Q: The target is a FimD/PapC C-terminal domain-containing protein from Enterobacterales.

Target sequence: MELTSTTVIPTKGAIVLADFKARKGARVLVNLSYNGKPLPFGSQVEISQDGQVISSGIVANDGEVFLNGVPASSQLQAKWGNSATEQCQATLNADLSLEKIQFLQLDCR

Starting minibinder: MLFKSFKQRYTISEEDKEILIEHYREKAKESKDKNYSVEFEYEFDKENGEYNLYLFFYKKKSQ

The two are predicted to dock like this:
Amino acid sequence: MELTSTTVIPTKGAIVLADFKARKGARVLVNLSYNGKPLPFGSQVEISQDGQVISSGIVANDGEVFLNGVPASSQLQAKWGNSATEQCQATLNADLSLEKIQFLQLDCR
Amino acid sequence: MLFKSFKQRYTISEEDKEILIEHYREKAKESKDKNYSVEFEYEFDKENGEYNLYLFFYKKKSQ
Repeated sequence: MELTSTTVIPTKGAIVLADFKARKGARVLVNLSYNGKPLPFGSQVEISQDGQVISSGIVANDGEVFLNGVPASSQLQAKWGNSATEQCQATLNADLSLEKIQFLQLDCR
Repeated sequence: MLFKSFKQRYTISEEDKEILIEHYREKAKESKDKNYSVEFEYEFDKENGEYNLYLFFYKKKSQ
């Protein structure tokens, strides 16, 4: 839970979260574009690794979304409607050696 | 009416909290939108010695 923002979180009795240090990830502010335009406000963003959602966020202004717990490489999916043309995907790469928020721009297809 | 409100918890350092909050405040001021706002709250997490930052996104019903 600690690094993830949405996944099922074990209660304190199920997992000793005190040893959770290997799941820290990068903190990124990502500007997402689709067909050259920023994603709409309210777009739902999920990042996954090995088919498991590990972090999520909601796009704010200018296609920008804050994501925490980002691994070096993950798949990003964004959705802002129910049609096939109201979603997109991207590969999200982050630098785990950085200790500050990273600013990234991604073309989401 | 607001578009959607949700609470998302992020455990971050004090420095990153300040940077992120300042960033969002600046973006909100520049927008002066009308139908967009973001709010944030934070609390100190004693177990981690860091802050939990909560983001709340609001937008009027515009679809």

All structures and binding effects here are computed, not measured.

What do the binder mutations K4R, L20K and K59R do?

A: They rank far worse, so the starting design remains the parent sequence. The binder's helical Leu20 lies against the target's Leu29, Phe66 and Ile101, its Lys59 touches target Phe41, and its Lys4 has no lasting partner. The variant cannot be placed reliably. Putting a charge into that hydrophobic patch is the likeliest cause.

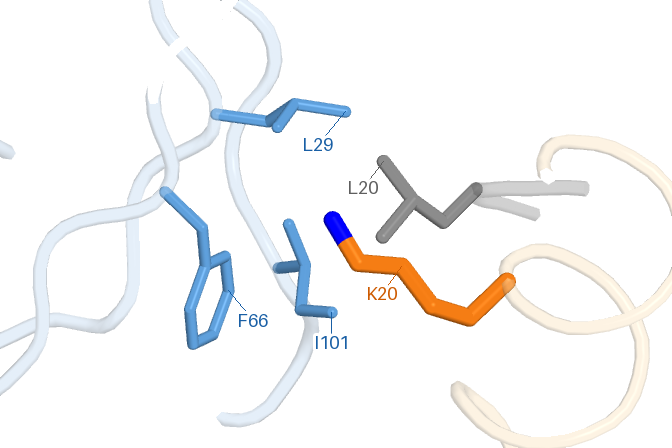
L20K beside target Leu29, Phe66 and Ile101, with old side chains gray, new ones orange and target residues blue. Throughout, dashed lines are the polar contacts of just the one model drawn; some don't hold up in repeat predictions, and the text doesn't count them.

Q: How do F6Y, Y10F, I12L and S37M fare?

A: The ranking is essentially unchanged, and the parent sequence stays. On the binder's first strand, Tyr6 keeps target Ile58 and adds Phe41 and Gly42, while Phe10 retains target Phe66 and Leu12 joins it there. Met37 makes no lasting contact. The binder moves and its Gln8 loses a hydrogen bond to the backbone of target Ser56, perhaps offsetting the gains.

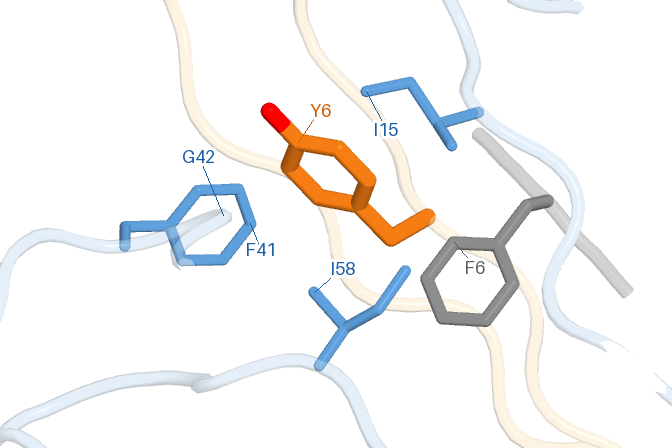
F6Y with target Ile15, Phe41, Gly42 and Ile58, the old binder overlaid on the new pose.

Q: And Q8N, R9L and L20W?

A: Together they are computed to be strongly unfavorable and are dropped. No dependable binding mode emerges. Tryptophan may be too bulky for the patch Leu20 occupies, and the shorter Asn8 may not reach the target's Ser56 backbone. Binder Arg9 only grazes the target to begin with.

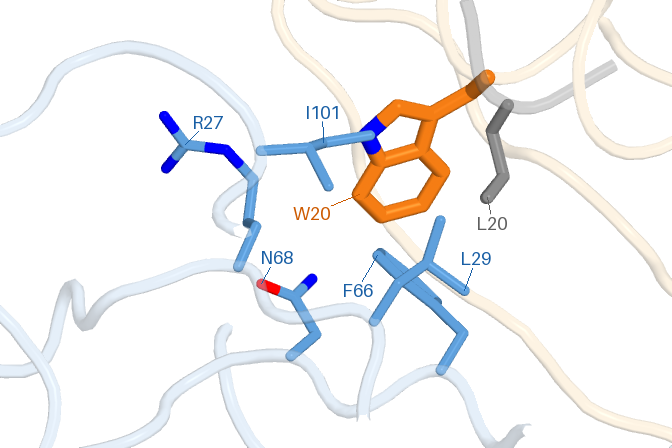
L20W overlaid on the earlier pose, with target Arg27, Leu29, Phe66, Asn68 and Ile101.

Q: What comes of E15N, K27E and K59A?

A: The modelled interface holds about level, and the parent sequence is retained. The binder's helix gives up its salt bridges from Glu15 to target Lys100 and from Lys27 to target Asp62, and Glu27 sits near the like-charged Asp62 and Glu64. Ala59 still touches target Phe41. As the binder repositions, its Lys4 engages Phe41, which may compensate, though Gln8 loses its hydrogen bond.

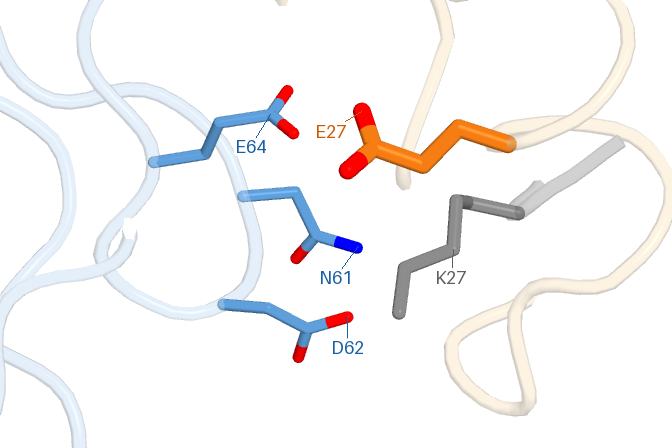
K27E near target Asn61, Asp62 and Glu64.

Q: What about F6Y, Y58I and K59E?

A: This step ranks better and becomes the parent sequence. Binder Tyr6 rests on target Ile58 as phenylalanine does. On the binder's third strand, position 58 still only brushes target Phe41, and Glu59 loses contact with it. The gain may come from a changed seating that brings binder Val38 onto Phe41 and binder Phe57 onto target Val59, although binder Tyr36 leaves target Asn61. No single mutation can be credited.

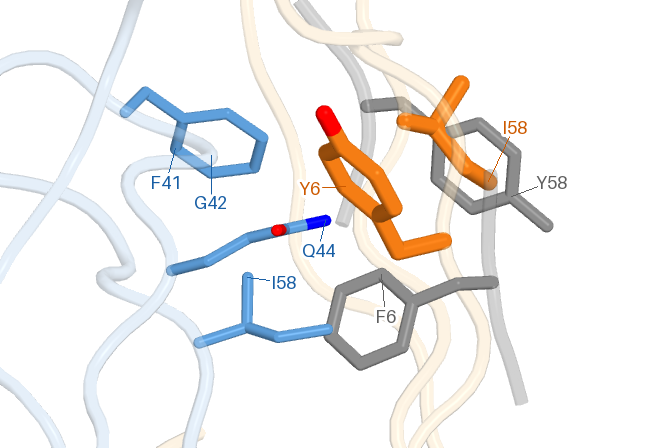
F6Y and Y58I with target Phe41, Gly42, Gln44 and Ile58, the old binder overlaid on the new pose.

Q: How does the new parent sequence respond to L20N and E50G?

A: The modelled interface deteriorates sharply, and neither mutation is kept. The binder's placement becomes uncertain. Small, polar asparagine is a poor substitute for leucine against target Leu29, Phe66 and Ile101. Binder Glu50 has no stable partner here, but glycine could loosen its strand.

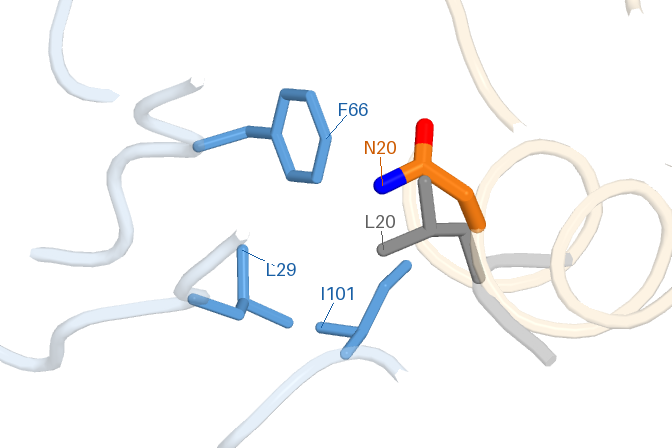
L20N facing target Leu29, Phe66 and Ile101.

Q: What follows from I12E and F57N?

A: The pair ranks much worse and is discarded, with no convincing complex predicted. From the third strand, binder Phe57 covers target Phe41, Ile58, Val59 and Ala60, a nonpolar surface that asparagine would probably leave exposed. Glu12 also puts a charge where isoleucine skirts target Phe66 and Asn68.

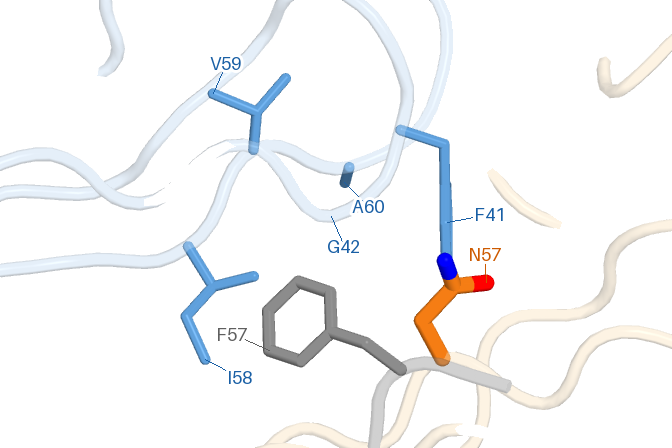
F57N overlaid on the earlier pose, with target Phe41, Gly42, Ile58, Val59 and Ala60.

Q: And D16G with L20Y?

A: That combination is computed to be highly unfavorable, leaving the parent sequence in place. Binder Asp16 forms a salt bridge with target Arg27 and touches Ile101. Glycine can do neither and tends to weaken helices, while tyrosine may crowd Leu20's site. With no reliable structure, these remain inferences.

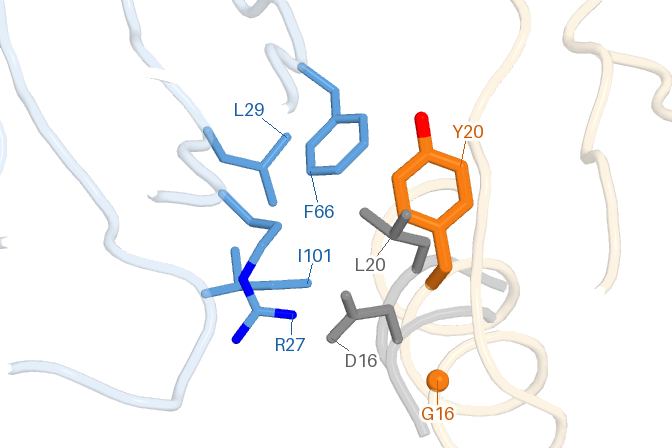
L20Y and D16G overlaid on the earlier pose, with target Arg27, Leu29, Phe66 and Ile101.

Q: Where do K4E, D16E and H23Y lead?

A: To a design that ranks worse and is set aside. Binder Glu16 preserves the salt bridge to target Arg27. Tyr23, like histidine, touches target Leu29 and hydrogen-bonds to Glu64, and it also reaches Phe103. Glu4 hardly meets the target. The binder shifts and its Lys7 and Arg9 find partners, so the contacts do not explain the decline.

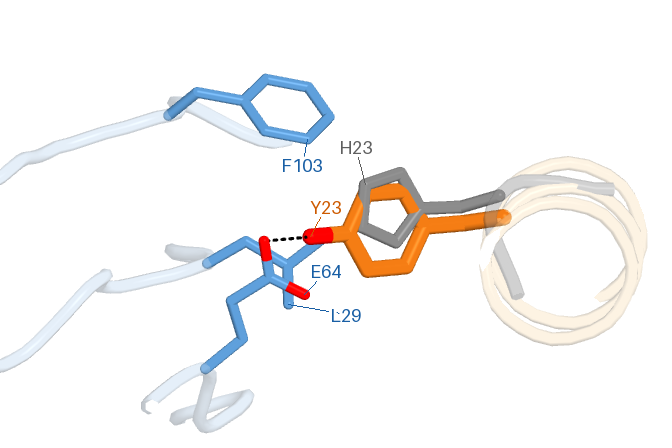
H23Y with target Leu29, Glu64 and Phe103.

Q: What is the result of L20F, K27F, S31D and D33E?

A: A large deterioration of the modelled interface, so none carries forward. The variant has no trustworthy placement. Besides enlarging Leu20, it removes binder Lys27's salt bridge to target Asp62 and adds an acid at position 31, near the same acidic loop. Binder Asp33 only grazes target Asn61, so its change may matter less.

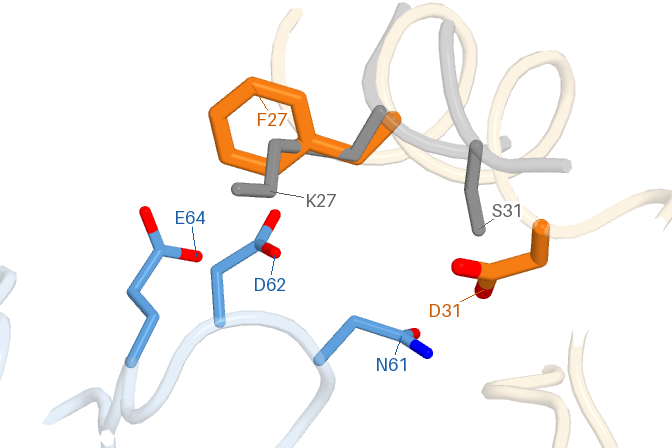
K27F and S31D overlaid on the earlier pose, with target Asn61, Asp62 and Glu64.

Q: How about L2V and K4Q?

A: They are computed to be roughly neutral and are not adopted. Val2 loses leucine's contacts with target Lys79 and Trp80, and position 4 stays unengaged. Binder Lys27 gains a hydrogen bond to the backbone of target Asn61. The binder's N-terminal tip seems to contribute little.

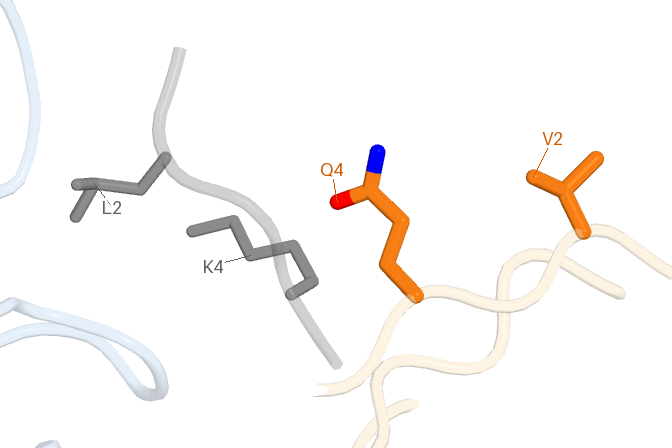
L2V and K4Q, the old binder overlaid on the new pose, with no target residue near enough to draw.

Q: What happens with L20Y and K27Y?

A: The variant ranks far below the parent sequence, which stands. No clear binding mode is predicted. Tyr20 brings extra bulk and a hydroxyl to the hydrophobic patch, and Tyr27 cannot supply lysine's charge to target Asp62. Either could be responsible.

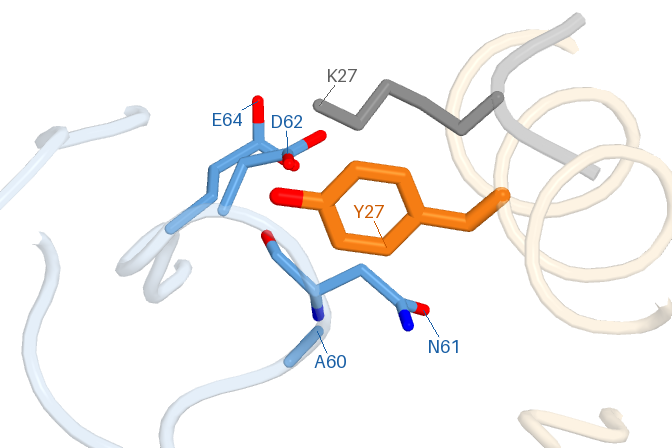
K27Y overlaid on the earlier pose, with target Ala60, Asn61, Asp62 and Glu64.

Q: And L2P, L20I, K27P and I58E?

A: These are computed to be unfavorable and are left behind. The complex is too uncertain to read contacts from. Proline at binder position 27 removes the salt bridge and probably disrupts the helix, so this step says little about whether isoleucine could replace Leu20. Pro2 and Glu58 alter strand positions at the margins of the interface.

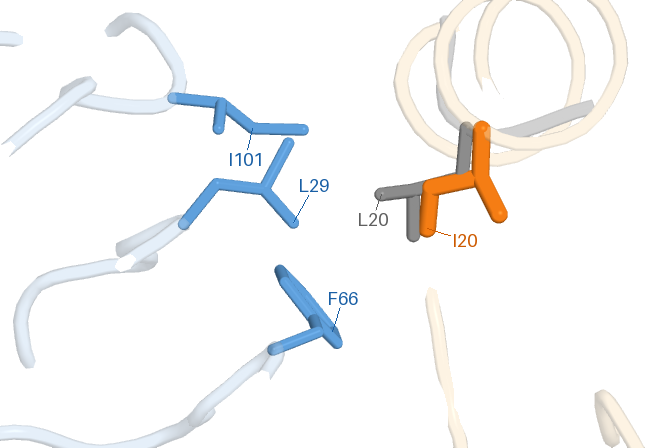
L20I overlaid on the earlier pose, with target Leu29, Phe66 and Ile101.

Q: How do Q8M, L20Q, S37D and E50K compare?

A: They rank much worse, and the parent sequence continues. The binder finds no well-defined position. Glutamine makes position 20 polar, a plausible cause. The other binder positions offer little here: Gln8 skims target Ser56, Gly57 and Ile58, Ser37 skims Phe41, and Glu50 has no regular partner.

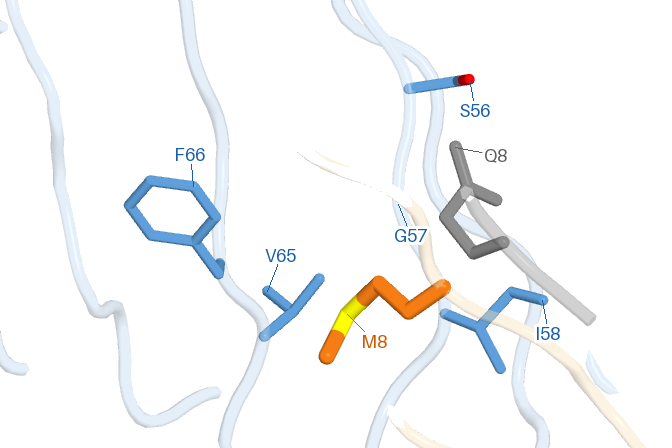
Q8M overlaid on the earlier pose, with target Ser56, Gly57, Ile58, Val65 and Phe66.

Q: What do L20F and D33N give?

A: The modelled interface deteriorates, and the pair is rejected. Phe20 keeps target Phe66 and Ile101 but loses Leu29, while Asn33 gives up a faint contact with target Asn61. The binder moves, bringing its Glu15 and Asp16 against target Lys100 and Arg27 but drawing its Phe57 off target Val59. The ring seems to fit this patch less well than leucine.

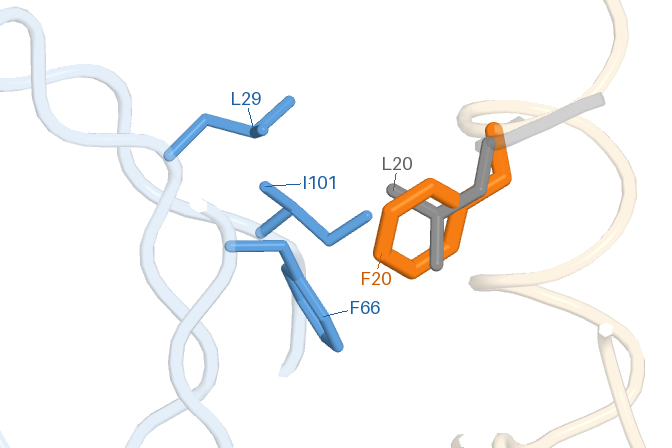
L20F with target Leu29, Phe66 and Ile101.

Q: What about D16N, K27Y and Y36V?

A: This set ranks worse and is not retained. Asn16 trades the salt bridge with target Arg27 for hydrogen bonds to the backbone of Glu99 and Ile101. Tyr27 trades the one with target Asp62 for hydrogen bonds to Asn61 and Glu64. Val36 keeps target Phe41, but the binder shifts and its Phe57 loses target Val59. Neutral hydrogen bonds may not fully replace the charge pairs.

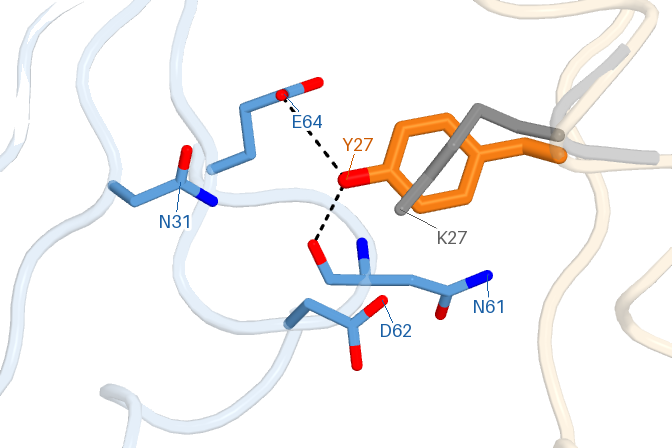
K27Y with target Asn31, Asn61, Asp62 and Glu64, the old binder overlaid on the new pose.

Q: And Y10F, T11P, K17M and Y36I?

A: The ranking hardly moves, so the parent sequence stays. Phe10 still touches target Phe66 but loses tyrosine's hydrogen bond to its backbone. Pro11 preserves a backbone hydrogen bond to target Asn68, Ile36 retains target Phe41, and Met17 is unengaged. With the binder reseated, its Gln8 bonds to the backbone of target Ile58 and Phe66 while its Leu20 loses Ile101, perhaps an even exchange.

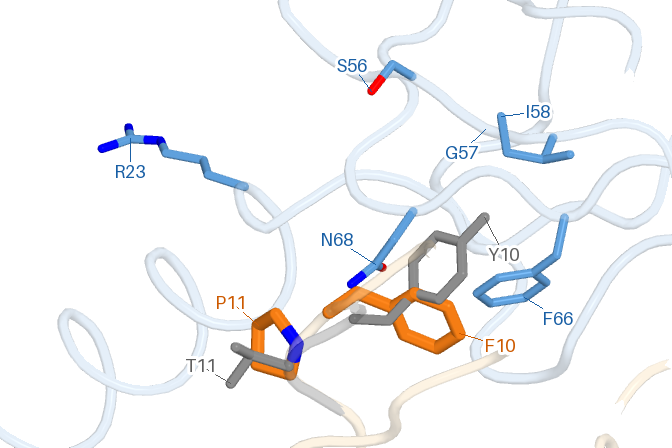
Y10F and T11P with target Arg23, Ser56, Gly57, Ile58, Phe66 and Asn68.

Q: What is the effect of I19F and Y36I?

A: The modelled interface improves greatly, and this becomes the parent sequence. On the binder's helix, Phe19 keeps isoleucine's contact with target Ile101 and extends to Phe103, which binder His23 now touches too. Ile36 stays on target Phe41, joined by binder Glu59, and binder Ser31 hydrogen-bonds to target Asn61. Since Y36I also appears in the previous, neutral step, wider hydrophobic coverage by Phe19 is the likelier cause, though it is never tested alone.

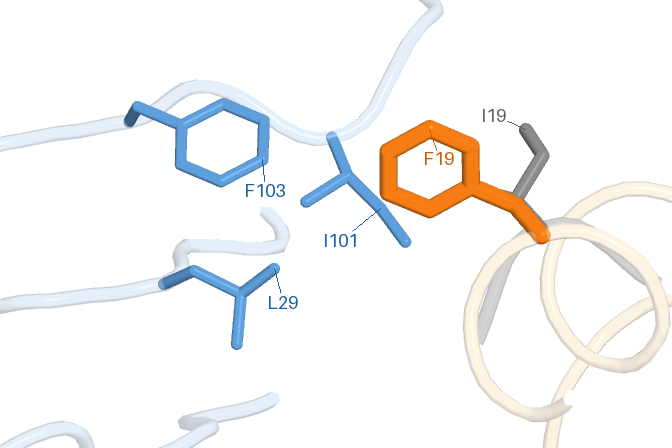
I19F with target Leu29, Ile101 and Phe103.

Q: How do S5K, Y10V, E26R and S31Y fare?

A: They are computed to be favorable and are carried forward. Binder Tyr31 replaces serine's hydrogen bond to target Asn61 with one to Asp62 and lies against both. Val10 gives up tyrosine's hydrogen bond but touches target Phe66 and Asn68. Its smaller size may let the strand settle, since binder Gln8 now bonds to the backbone of target Ile58 and Phe66, and binder Ile12 meets Phe66. Binder Phe57 loses target Val59, and Lys5 and Arg26 make no lasting contacts. The credit belongs to the set.

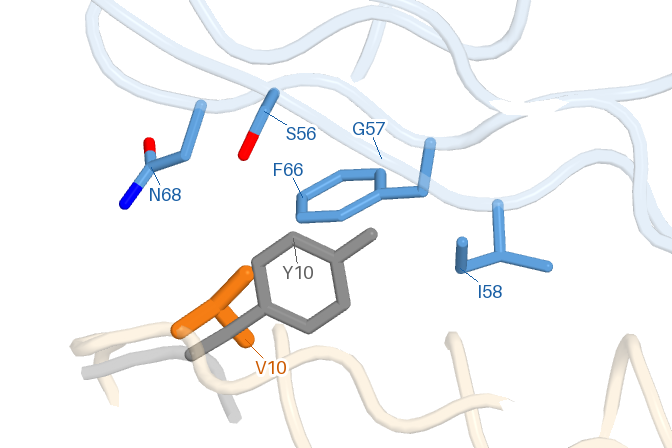
Y10V with target Ser56, Gly57, Ile58, Phe66 and Asn68.

Q: Which design ranks best overall?

A: That last one, which ranks far better than the start and has a confidently predicted interface. It carries S5K, F6Y, Y10V, I19F, E26R, S31Y, Y36I, Y58I and K59E.

Final sequence: MLFKKYKQRVTISEEDKEFLIEHYRRKAKEYKDKNISVEFEYEFDKENGEYNLYLFFIEKKSQ

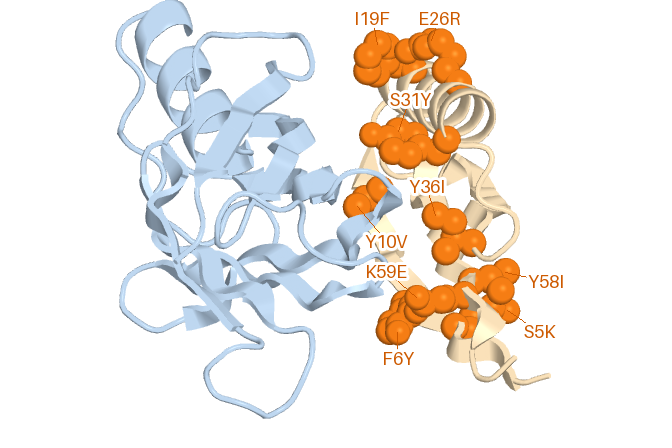
The final complex, with the target pale blue, the binder pale orange and side chains that differ from the start as orange spheres.

Q: What does this target want from a binder?

A: The predictions favor hydrophobic cover of the target's Leu29, Phe66, Ile101 and Phe103, supplied by binder Leu20 and Phe19 with His23 alongside. Every step replacing Leu20 ranks worse, though always with other mutations present. The surface around target Phe41, Ile58 and Ala60 suits binder Phe57, supported by nonpolar side chains at 36 and 38 and an aromatic at 6.

Around these patches, the models favor binder Asp16 opposite target Arg27, Lys27 and Tyr31 by target Asp62, and a hydrogen bond from position 23 to target Glu64, although one variant loses the Asp62 salt bridge at no net cost. Along the first strand, they favor Gln8 bonding to the target backbone and a nonpolar residue such as valine at 10.

They argue against charged, polar or aromatic side chains at binder position 20, a small polar one at 57, removing the charges at 16 and 27 together, and, more tentatively, glycine or proline within the helix.